# Changing a minibinder against SecB, side chain by side chain

SecB is a bacterial chaperone that keeps newly made proteins unfolded for export. The site in question combines a β-strand, a helix carrying both charged and hydrophobic side chains, and nearby loops.

Target sequence: MKKRESKIINNEYKLEALSLINCTFKMKPLHSPESSISVDIKPSIKNTIDRTHEVEIVTNIRGTELDENMEEGSSSRRKKPWLEFSATYFLVITETKKTKEKDNMVIEASIKAVWPFIREFSQNMFFRAGIPAIIVPMNLLEIEK

Starting binder, 63 residues: HKNLEPYESVLELSFYAELNGKPQKYYAKVVDKDGKEVVKPVDSDVTLDELFKIIRELVKELQ

Backbone model:
């Protein structure tokens, strides 16, 4: 069992600020009953002063129809997405303790800090859009203590 | 350009769900700045800490 404890983030990082700075949401009202849902998380450290980091996390959630004919290196293997949801988060996070692999730990701590907000925001948007929870099981990936 | 690039490029979790109630399948995927990918299936009850451990292993496989 993992022994990494997390309060705000963990005992090694403090969250100073978190903001949702941009989002887009596009959905088709009709979609296939068989879908692939992908969640992409693209973190980047934008600035560092001493032990304080400004981190941007871009999330992209896409729903596409399952493609049964994408084995070949053909011209178009991807069906048009029926769901495109993007959100950009900005964080300010401070190290309380020095680590050896600094950038990796900062990014992981940042994702841990924003994860509850990603889940809550996504669930609310999908609920308002009428998307069944079974399609987008964001609440199945939980942070253990 | 060693253990830092995947986090600077793309972290992707991909999973597939079917509306007919079949169990969902989950995957961890790392994509580097050149677009190279490594994918590994993960359990549906994976924790975020466990996922980070898997991601670190996948980063090493890209090297």
């Amino acid at each position: 069992m993992k022994k990494r404890e997390s309060k705000i983030i963990n005992n090694e990082y403090k969250l100073e600020a978190l903001s949702l700075i941009n989002c887009t949401f596009k959905m088709k009202p009709l979609h296939s009953p068989e879908s692939s849902i992908s969640v992409d998380i693209k973190p980047s450290i934008k600035n560092t002063i001493d032990r304080t980091h400004e981190v941007e996390i871009v999330t992209n959630i896409r729903g596409t129809e399952l493609d049964e004919n994408m084995e070949e290196g053909s011209s178009s293997r991807r069906k048009k997405p029926w769901l495109e949801f993007s959100a950009t988060y900005f964080l300010v996070i401070t190290e309380t303790k020095k680590t050896k692999e600094k950038d990796n730990m900062v990014i992981e701590a940042s994702i841990k800090a924003v994860w509850p907000f990603i889940r809550e925001f996504s669930q609310n948007m999908f609920f308002r859009a009428g998307i069944p929870a079974i399609i987008v099981p964001m609440n199945l990936l939980e942070i253990e203590k | 350009h060693k253990n830092l690039e995947p986090y600077e490029s793309v972290l992707e979790l991909s999973f597939y769900a079917e509306l007919n109630g079949k169990p969902q399948k989950y995957y961890a995927k790392v994509v580097d700045k050149d677009g190279k990918e490594v994918v590994k299936p993960v359990d549906s009850d994976v924790t975020l800490d466990e996922l980070f451990k898997i991601i670190r292993e996948l980063v090493k496989e890209l090297q």

All structures and effects here come from comparing computer predictions, and none is measured. Each variant is built on the best design so far, called the reference, and judged against it. Changed residues are always the binder's, and the partners they touch are SecB's.

## Tyr7Leu, Leu48Phe, Glu50Asn

Loop residue Tyr7 lies against SecB Asn104 and Ile107 and hydrogen-bonds to Glu108. In the binder's helix, Leu48 meets SecB Lys112, Trp115 and Ile143, while Glu50 has no steady partner.

Computed binding goes down. The variant cannot be placed reliably, though leucine necessarily lacks tyrosine's hydrogen-bonding hydroxyl.

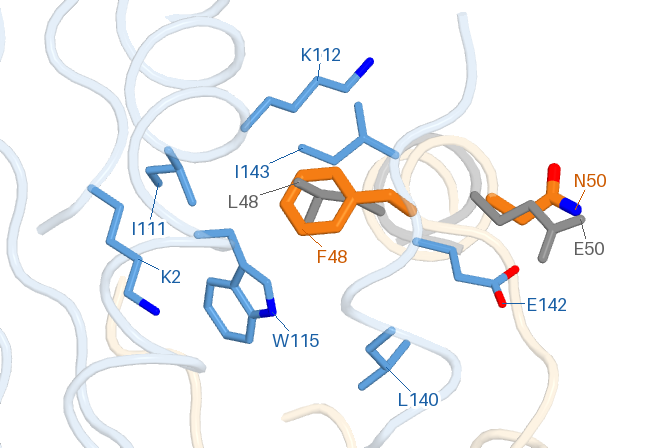
Leu48Phe and Glu50Asn, old side chains gray and new orange, with SecB Lys112, Trp115 and Ile143 in blue. Each close-up shows one of several predicted models, with close polar atoms joined by dashes; the discussion ignores those that don't recur across predictions.

## Leu11Glu, Phe15Ser, Phe52Ile, Lys53Arg

On the binder's first strand, Leu11 grazes SecB Lys42 and Phe15 rests on Val39. Helical Phe52 covers SecB Glu108, Ile111 and Lys112; Lys53 has no regular partner.

The calculation strongly disfavors this set and finds no dependable arrangement. Removing two aromatic rings plausibly costs hydrophobic packing.

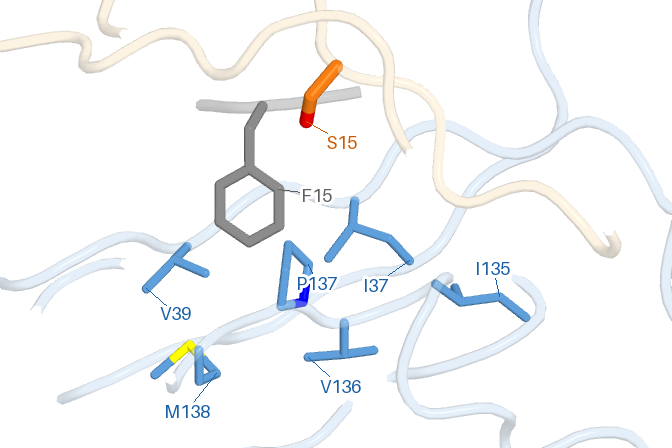
Phe15Ser overlaid on the earlier pose, near SecB Ile37, Val39 and Pro137.

## Leu13Ile, Leu19Met, Leu48Trp

Strand residues Leu13 and Leu19 only brush SecB, around Val39 and Pro33 respectively, while Leu48 sits against Trp115.

Computed binding is essentially unchanged, so the reference stays. Ile13 and Met19 form backbone hydrogen bonds with SecB Ile41 and Ser35, and Trp48 reaches Ile111 and Leu141. There seems to be room for tryptophan, but the added contacts bring no net gain.

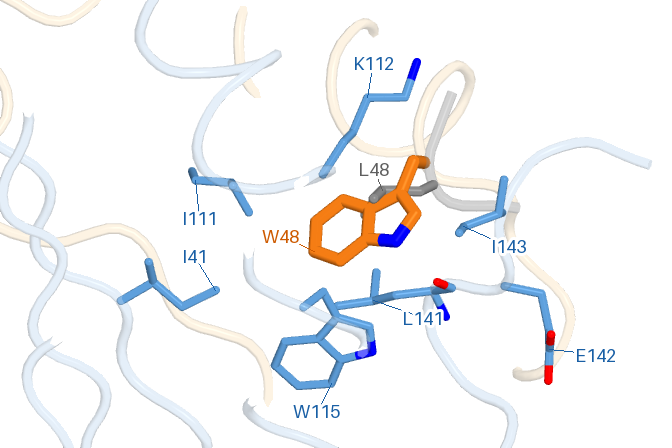
Leu48Trp among SecB Ile111, Lys112, Trp115 and Leu141.

## Ser9Asp, Glu12Tyr, Leu48Asp, Arg56Leu

Loop residue Ser9 has no steady contact, and strand residue Glu12 sits near the like-charged SecB Asp40. Leu48 lies against Trp115, and helical Arg56 forms a salt bridge with Glu108.

These changes are predicted to impair binding. The geometry is uncertain, but a charge in a hydrophobic patch and a lost salt bridge are both likely liabilities.

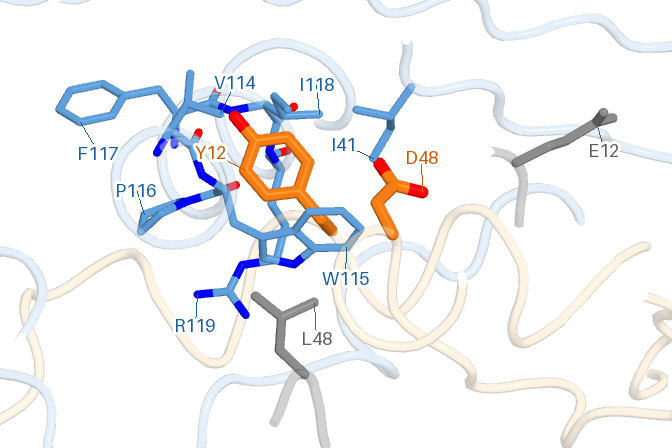
Leu48Asp and Glu12Tyr overlaid on the earlier pose, with SecB Ile41 and Trp115.

## Ser44Glu, Leu48Ile, Arg56Glu

Loop residue Ser44 skims SecB Leu140, while Leu48 and Arg56 engage the target's helix.

Computed binding drops, leaving no trustworthy placement. Glu56 might repel SecB Glu108, although its effect is not isolated.

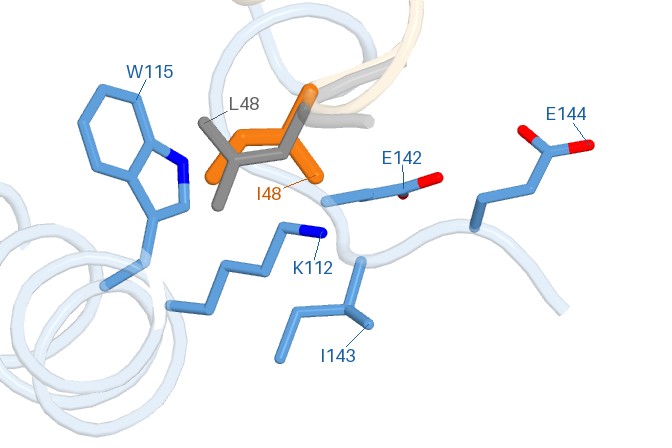
Leu48Ile beside SecB Lys112, Trp115 and Ile143.

## Val10Thr, Leu48Val, Arg56His

Loop residue Val10 has no lasting contact; Leu48 touches SecB Trp115, and Arg56 pairs with Glu108.

The variant is disfavored by the calculation. Its contacts are unresolved, but valine has less reach than leucine, and mostly neutral histidine probably replaces arginine poorly.

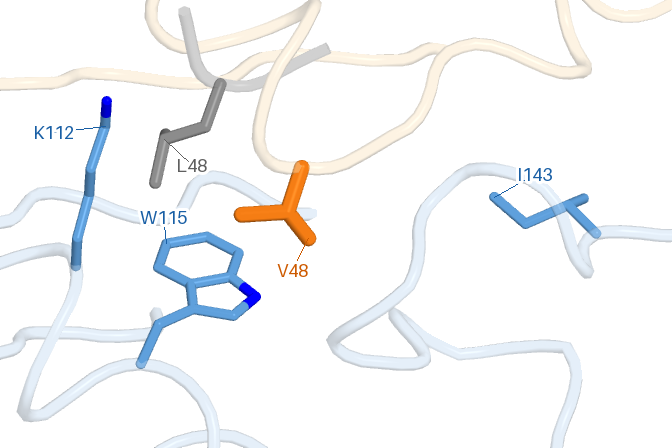
Leu48Val with SecB Lys112, Trp115 and Ile143.

## Tyr7Lys, Ala17Val, Arg56Met

Tyr7 and Arg56 share SecB Glu108 as a partner, and strand residue Ala17 lightly touches Ser35.

Predicted binding weakens, and the starting design remains the reference. No clear pose emerges, but replacing both polar partners of Glu108 may contribute.

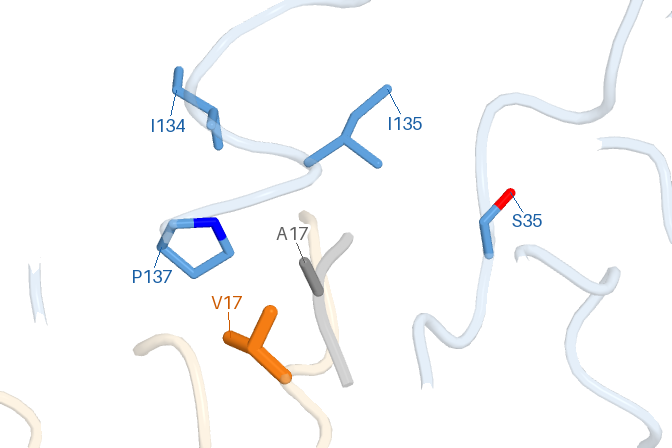
Ala17Val overlaid on the earlier pose, near SecB Ser35 and Pro137.

## Glu12Ile, Phe15Ile, Gln24Met

Glu12 faces the negative charge of SecB Asp40, Phe15 contacts Val39, and loop residue Gln24 grazes Pro137 and Leu140.

Computed binding goes up, making this the reference. Ile12 rests against SecB Asp40, Ile15 makes a backbone hydrogen bond with Ile37 and touches Pro137, and Met24 meets Ile134 and Ile135. Relief of charge repulsion may help, as may isoleucine's preference for strands.

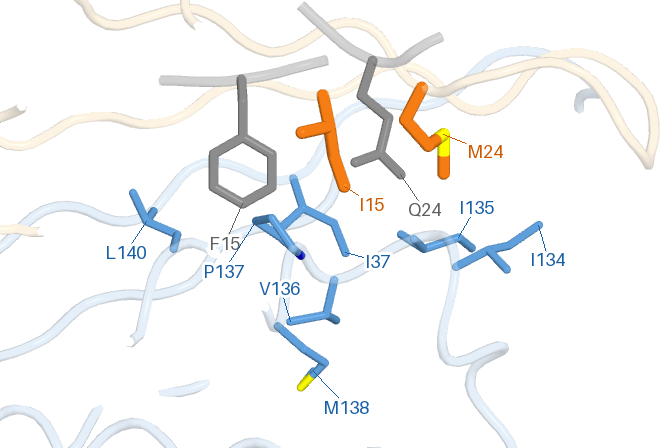
Phe15Ile and Gln24Met near SecB Ile37, Ile134, Ile135 and Pro137.

## Pro6His, Ser14Leu, Tyr26Leu, Ser44Glu

Loop residue Pro6 lacks a steady partner. Ser14 brushes SecB Ile37 and Ser38, second-strand Tyr26 leans on Pro137, and Ser44 skims Leu140.

The calculation shows no real preference, and the reference is kept. In a shifted pose, Leu14 touches SecB Trp115 and pairs with the Val39 backbone, while Leu26 disengages. Gains and losses may cancel.

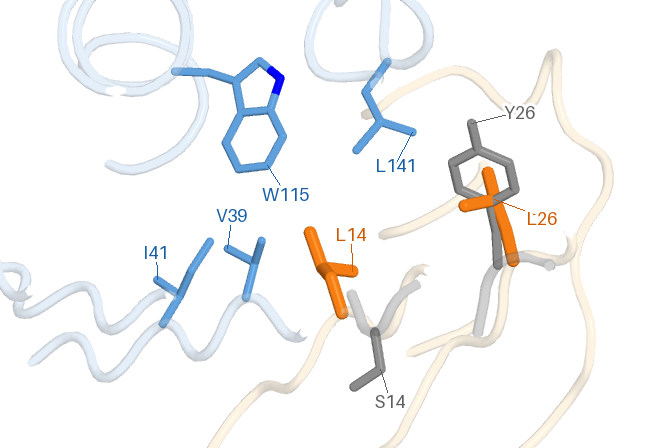
Ser14Leu and Tyr26Leu with SecB Val39 and Trp115, the old binder overlaid on the new pose.

## Leu4Pro, Leu19Arg, Asn20Arg, Val46Ile

In this reference, loop residues Leu4 and Asn20 have no consistent contacts. Leu19 just reaches SecB Pro33, and loop residue Val46 grazes Leu140.

The set is predicted to improve binding greatly and becomes the reference. The binder shifts, and Arg19 hydrogen-bonds to the backbone of SecB Pro33, Ser35 and Ile134. Arg20 does likewise with Met70 and Glu71 while lying against Leu66 and Glu72. Long hydrogen-bond donors suit exposed loop carbonyls, a likely explanation, though no change is tested alone.

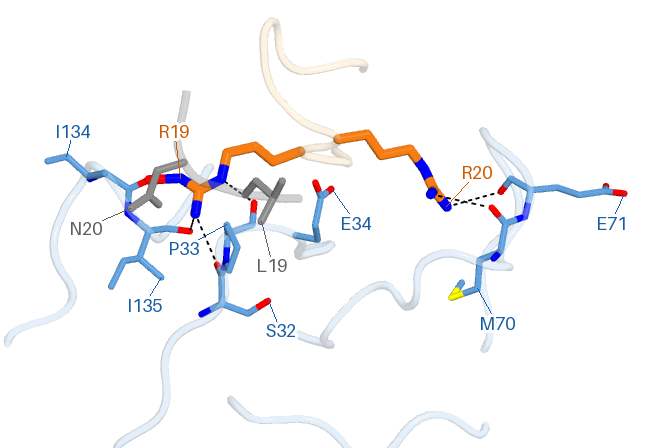
Leu19Arg and Asn20Arg with SecB Pro33, Met70, Glu71 and Ile134, the old binder overlaid on the new pose.

## Tyr7Trp, Arg19Lys, Met24Glu

Tyr7 hydrogen-bonds to SecB Glu108, Arg19 links Pro33 and Ile134, and Met24 now rests on Pro137.

Computed binding falls sharply. As the pose moves, Trp7 loses the Glu108 bond, Lys19 keeps only its backbone pairing with Ser35, and Glu24 disengages. Lysine's charge apparently cannot reproduce arginine's spread of hydrogen bonds.

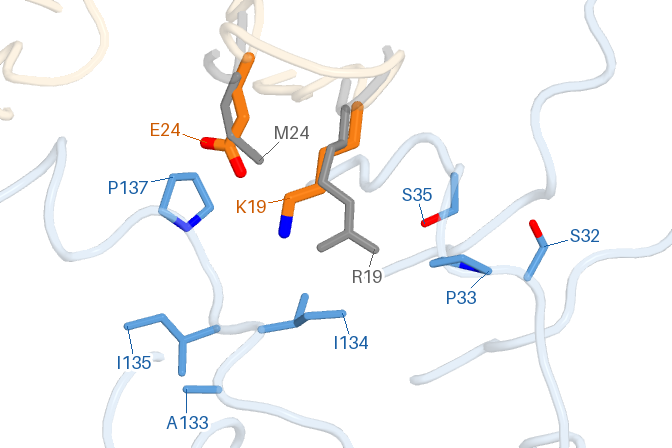
Arg19Lys and Met24Glu near SecB Pro33, Ser35, Ile134 and Pro137.

## Glu5Arg, Pro6Leu, Ala17Leu

Loop residue Glu5 brushes SecB Asn104, which Pro6 now contacts closely. Ala17 hydrogen-bonds through its backbone to Ser36 and Ile37.

This combination is heavily disfavored by the calculation. Arg5 and Leu6 make only glancing contacts, and Leu17 touches SecB Pro137 but loses those hydrogen bonds. Its bulk may pry the strands apart.

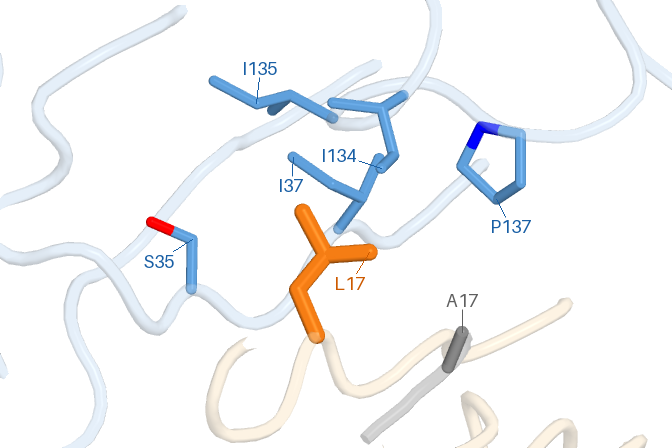
Ala17Leu near SecB Ile37 and Pro137, the old binder overlaid on the new pose.

## Leu13Ile, Tyr27Arg, Ile46Trp

Leu13 pairs with the SecB Ile41 backbone, second-strand Tyr27 covers Gly73, and Ile46 grazes Ile143.

Predicted binding suffers badly. Ile13 keeps its pairing, Arg27 loses contact, and Trp46 merely skims SecB Trp115 and Leu140. Since Leu13Ile appears earlier in a neutral variant, the other changes are likelier causes.

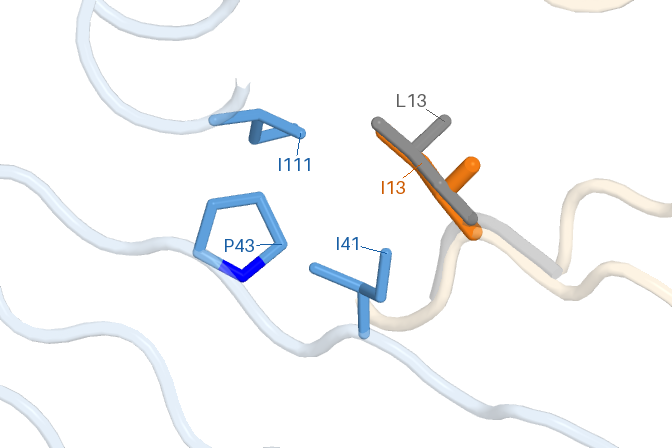
Leu13Ile beside SecB Ile41, Pro43 and Ile111.

## Glu5Phe, Glu18Trp, Phe52Leu

Glu5 lies near SecB Asn104. Strand residue Glu18 touches Leu66 and hydrogen-bonds to the Gly73 backbone, while Phe52 spans Glu108, Ile111 and Lys112.

Computed binding goes far down. Trp18 loses both partners, Leu52 misses SecB Ile111, and Phe5 gains nothing. The binder also shifts, breaking hydrogen bonds from its Tyr7 and Leu13, so the damage seems to spread.

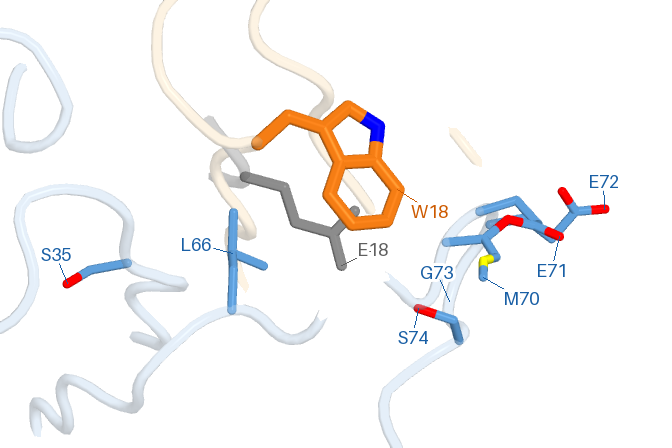
Glu18Trp with SecB Ser35, Leu66 and Gly73.

## Glu5Asn, Tyr16Phe, Met24Glu

Glu5 scarcely reaches SecB Asn104. Strand residue Tyr16 contacts Ser38 and Ser75 and hydrogen-bonds to the Gly73 backbone; Met24 sits on Pro137.

The calculation favors this variant, which becomes the reference. Asn5 meets SecB Asp103 and bonds to the Asn104 backbone, Phe16 lies against Ser38 and Gly73, and Glu24 retains Pro137. A neutral amide may suit the acidic Asp103 better than glutamate does. Met24Glu is evidently tolerable in this context.

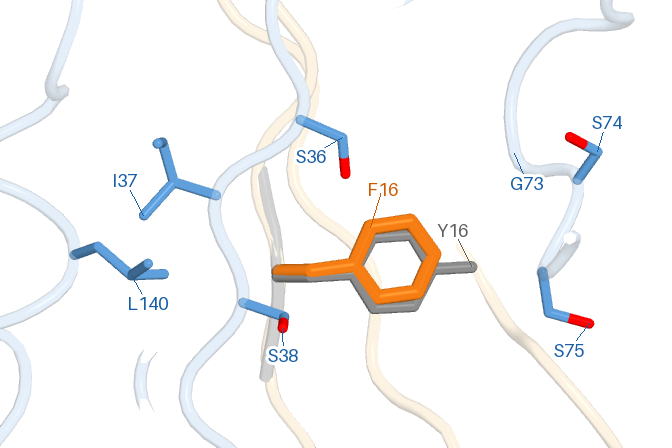
Tyr16Phe near SecB Ser38, Gly73 and Ser75.

## Pro6Ala, Ser14Thr, Tyr26Phe

Pro6 rests on SecB Asn104, Ser14 hydrogen-bonds to Asp40 and the Val39 backbone, and Tyr26 now touches Asn139 and Leu140.

A large loss of binding is predicted. Phe26 keeps its contacts, but Ala6 disengages and Thr14 retains only the Asp40 hydrogen bond. Threonine's extra methyl may misalign its hydroxyl.

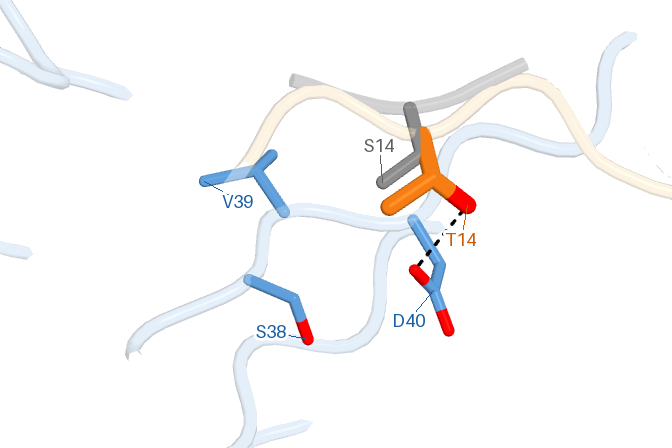
Ser14Thr alongside SecB Ser38, Val39 and Asp40.

## Leu11Trp, Lys25Arg, Glu37Leu, Leu48Ile

Leu11 contacts SecB Lys42. Binder strand residues Lys25 and Glu37 form salt bridges with SecB Glu72 and Arg77 respectively, and Leu48's patch now includes Glu144.

Computed binding drops steeply. Trp11 still meets Lys42, but Ile48 misses Glu144 and both salt bridges vanish, probably loosening the hold on that target loop.

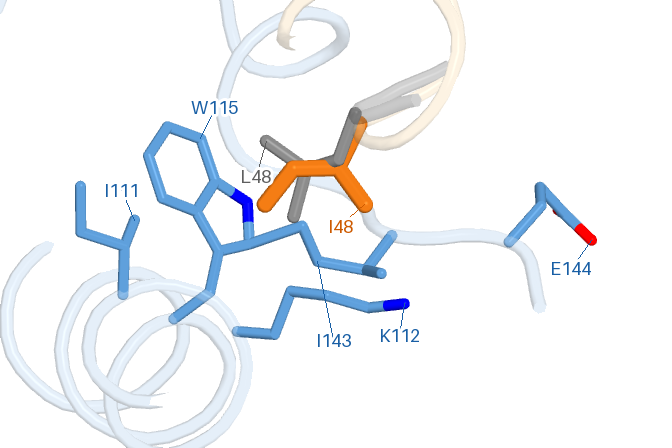
Leu48Ile among SecB Lys112, Trp115, Ile143 and Glu144.

## Tyr7Trp, Glu8Lys, Val39Thr

Tyr7 bonds to SecB Glu108, its neighbor Glu8 has no steady partner, and the binder's third-strand Val39 grazes Gly73.

These changes are predicted to impair binding severely. Lys8 and Thr39 add no contacts. Trp7 still touches SecB Asn104 and Ile107 but again loses Glu108, suggesting that tyrosine's hydroxyl matters.

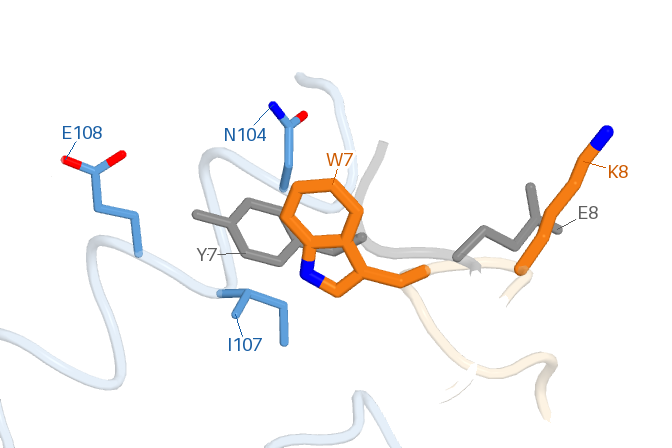
Tyr7Trp and Glu8Lys with SecB Asn104, Ile107 and Glu108.

## Asn5Phe, Ile46Thr, Leu51Met

Asn5 engages SecB Asp103 and Asn104, while Ile46 and helical Leu51 brush Ile143.

The calculation strongly disfavors the variant. Phe5 and Met51 lose contact, Thr46 skims SecB Leu140, and the shifted pose costs binder Pro6 and Tyr7 some packing. Asn5 may help seat this whole loop.

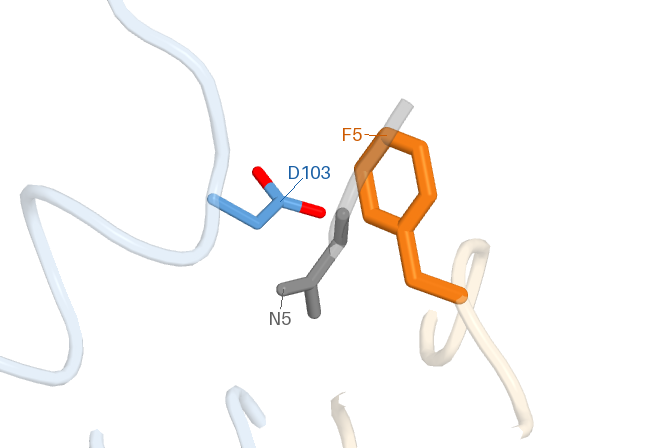
Asn5Phe near SecB Asp103, the old binder overlaid on the new pose.

## What SecB wants from a binder

The best design carries Leu4Pro, Glu5Asn, Glu12Ile, Phe15Ile, Tyr16Phe, Leu19Arg, Asn20Arg, Gln24Glu and Val46Ile, and its computed binding is far better than the starting design's.

Final sequence: HKNPNPYESVLILSIFAERRGKPEKYYAKVVDKDGKEVVKPVDSDITLDELFKIIRELVKELQ

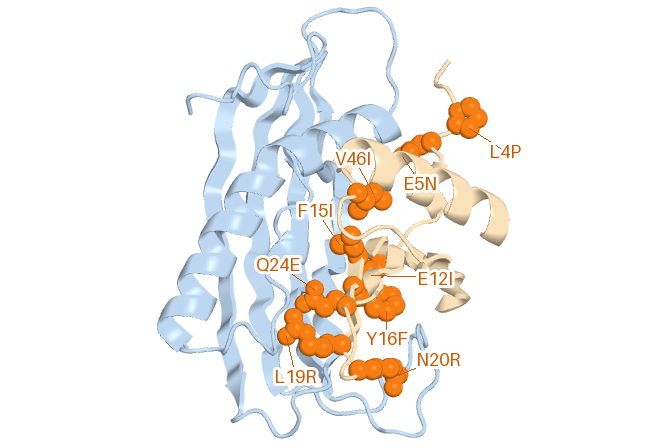
The final complex, with SecB pale blue, the binder pale orange and changed side chains as orange spheres.

The predictions favor a binder strand that pairs its backbone at positions 13, 15, 17 and 19 with SecB Ile41, Val39, Ile37 and Ser35. They prefer an uncharged residue at 12 and small Ser14 and Ala17. Binder Glu18, Arg19 and Arg20 hydrogen-bond to target loop backbones, while Lys25 and Glu37 supply complementary charges.

Along the target helix, they favor an amide at 5, proline at 6, tyrosine at 7 and arginine at 56, the last two engaging SecB Glu108. Binder Leu48 and Phe52 provide hydrophobic cover around SecB Ile111 and Trp115.

They argue against acids at 48 or 56, β-branching at 48, bulk at 17 or 18, and seemingly conservative swaps that sacrifice hydrogen bonds or salt bridges. Because every variant combines changes, these single-position preferences remain inferences.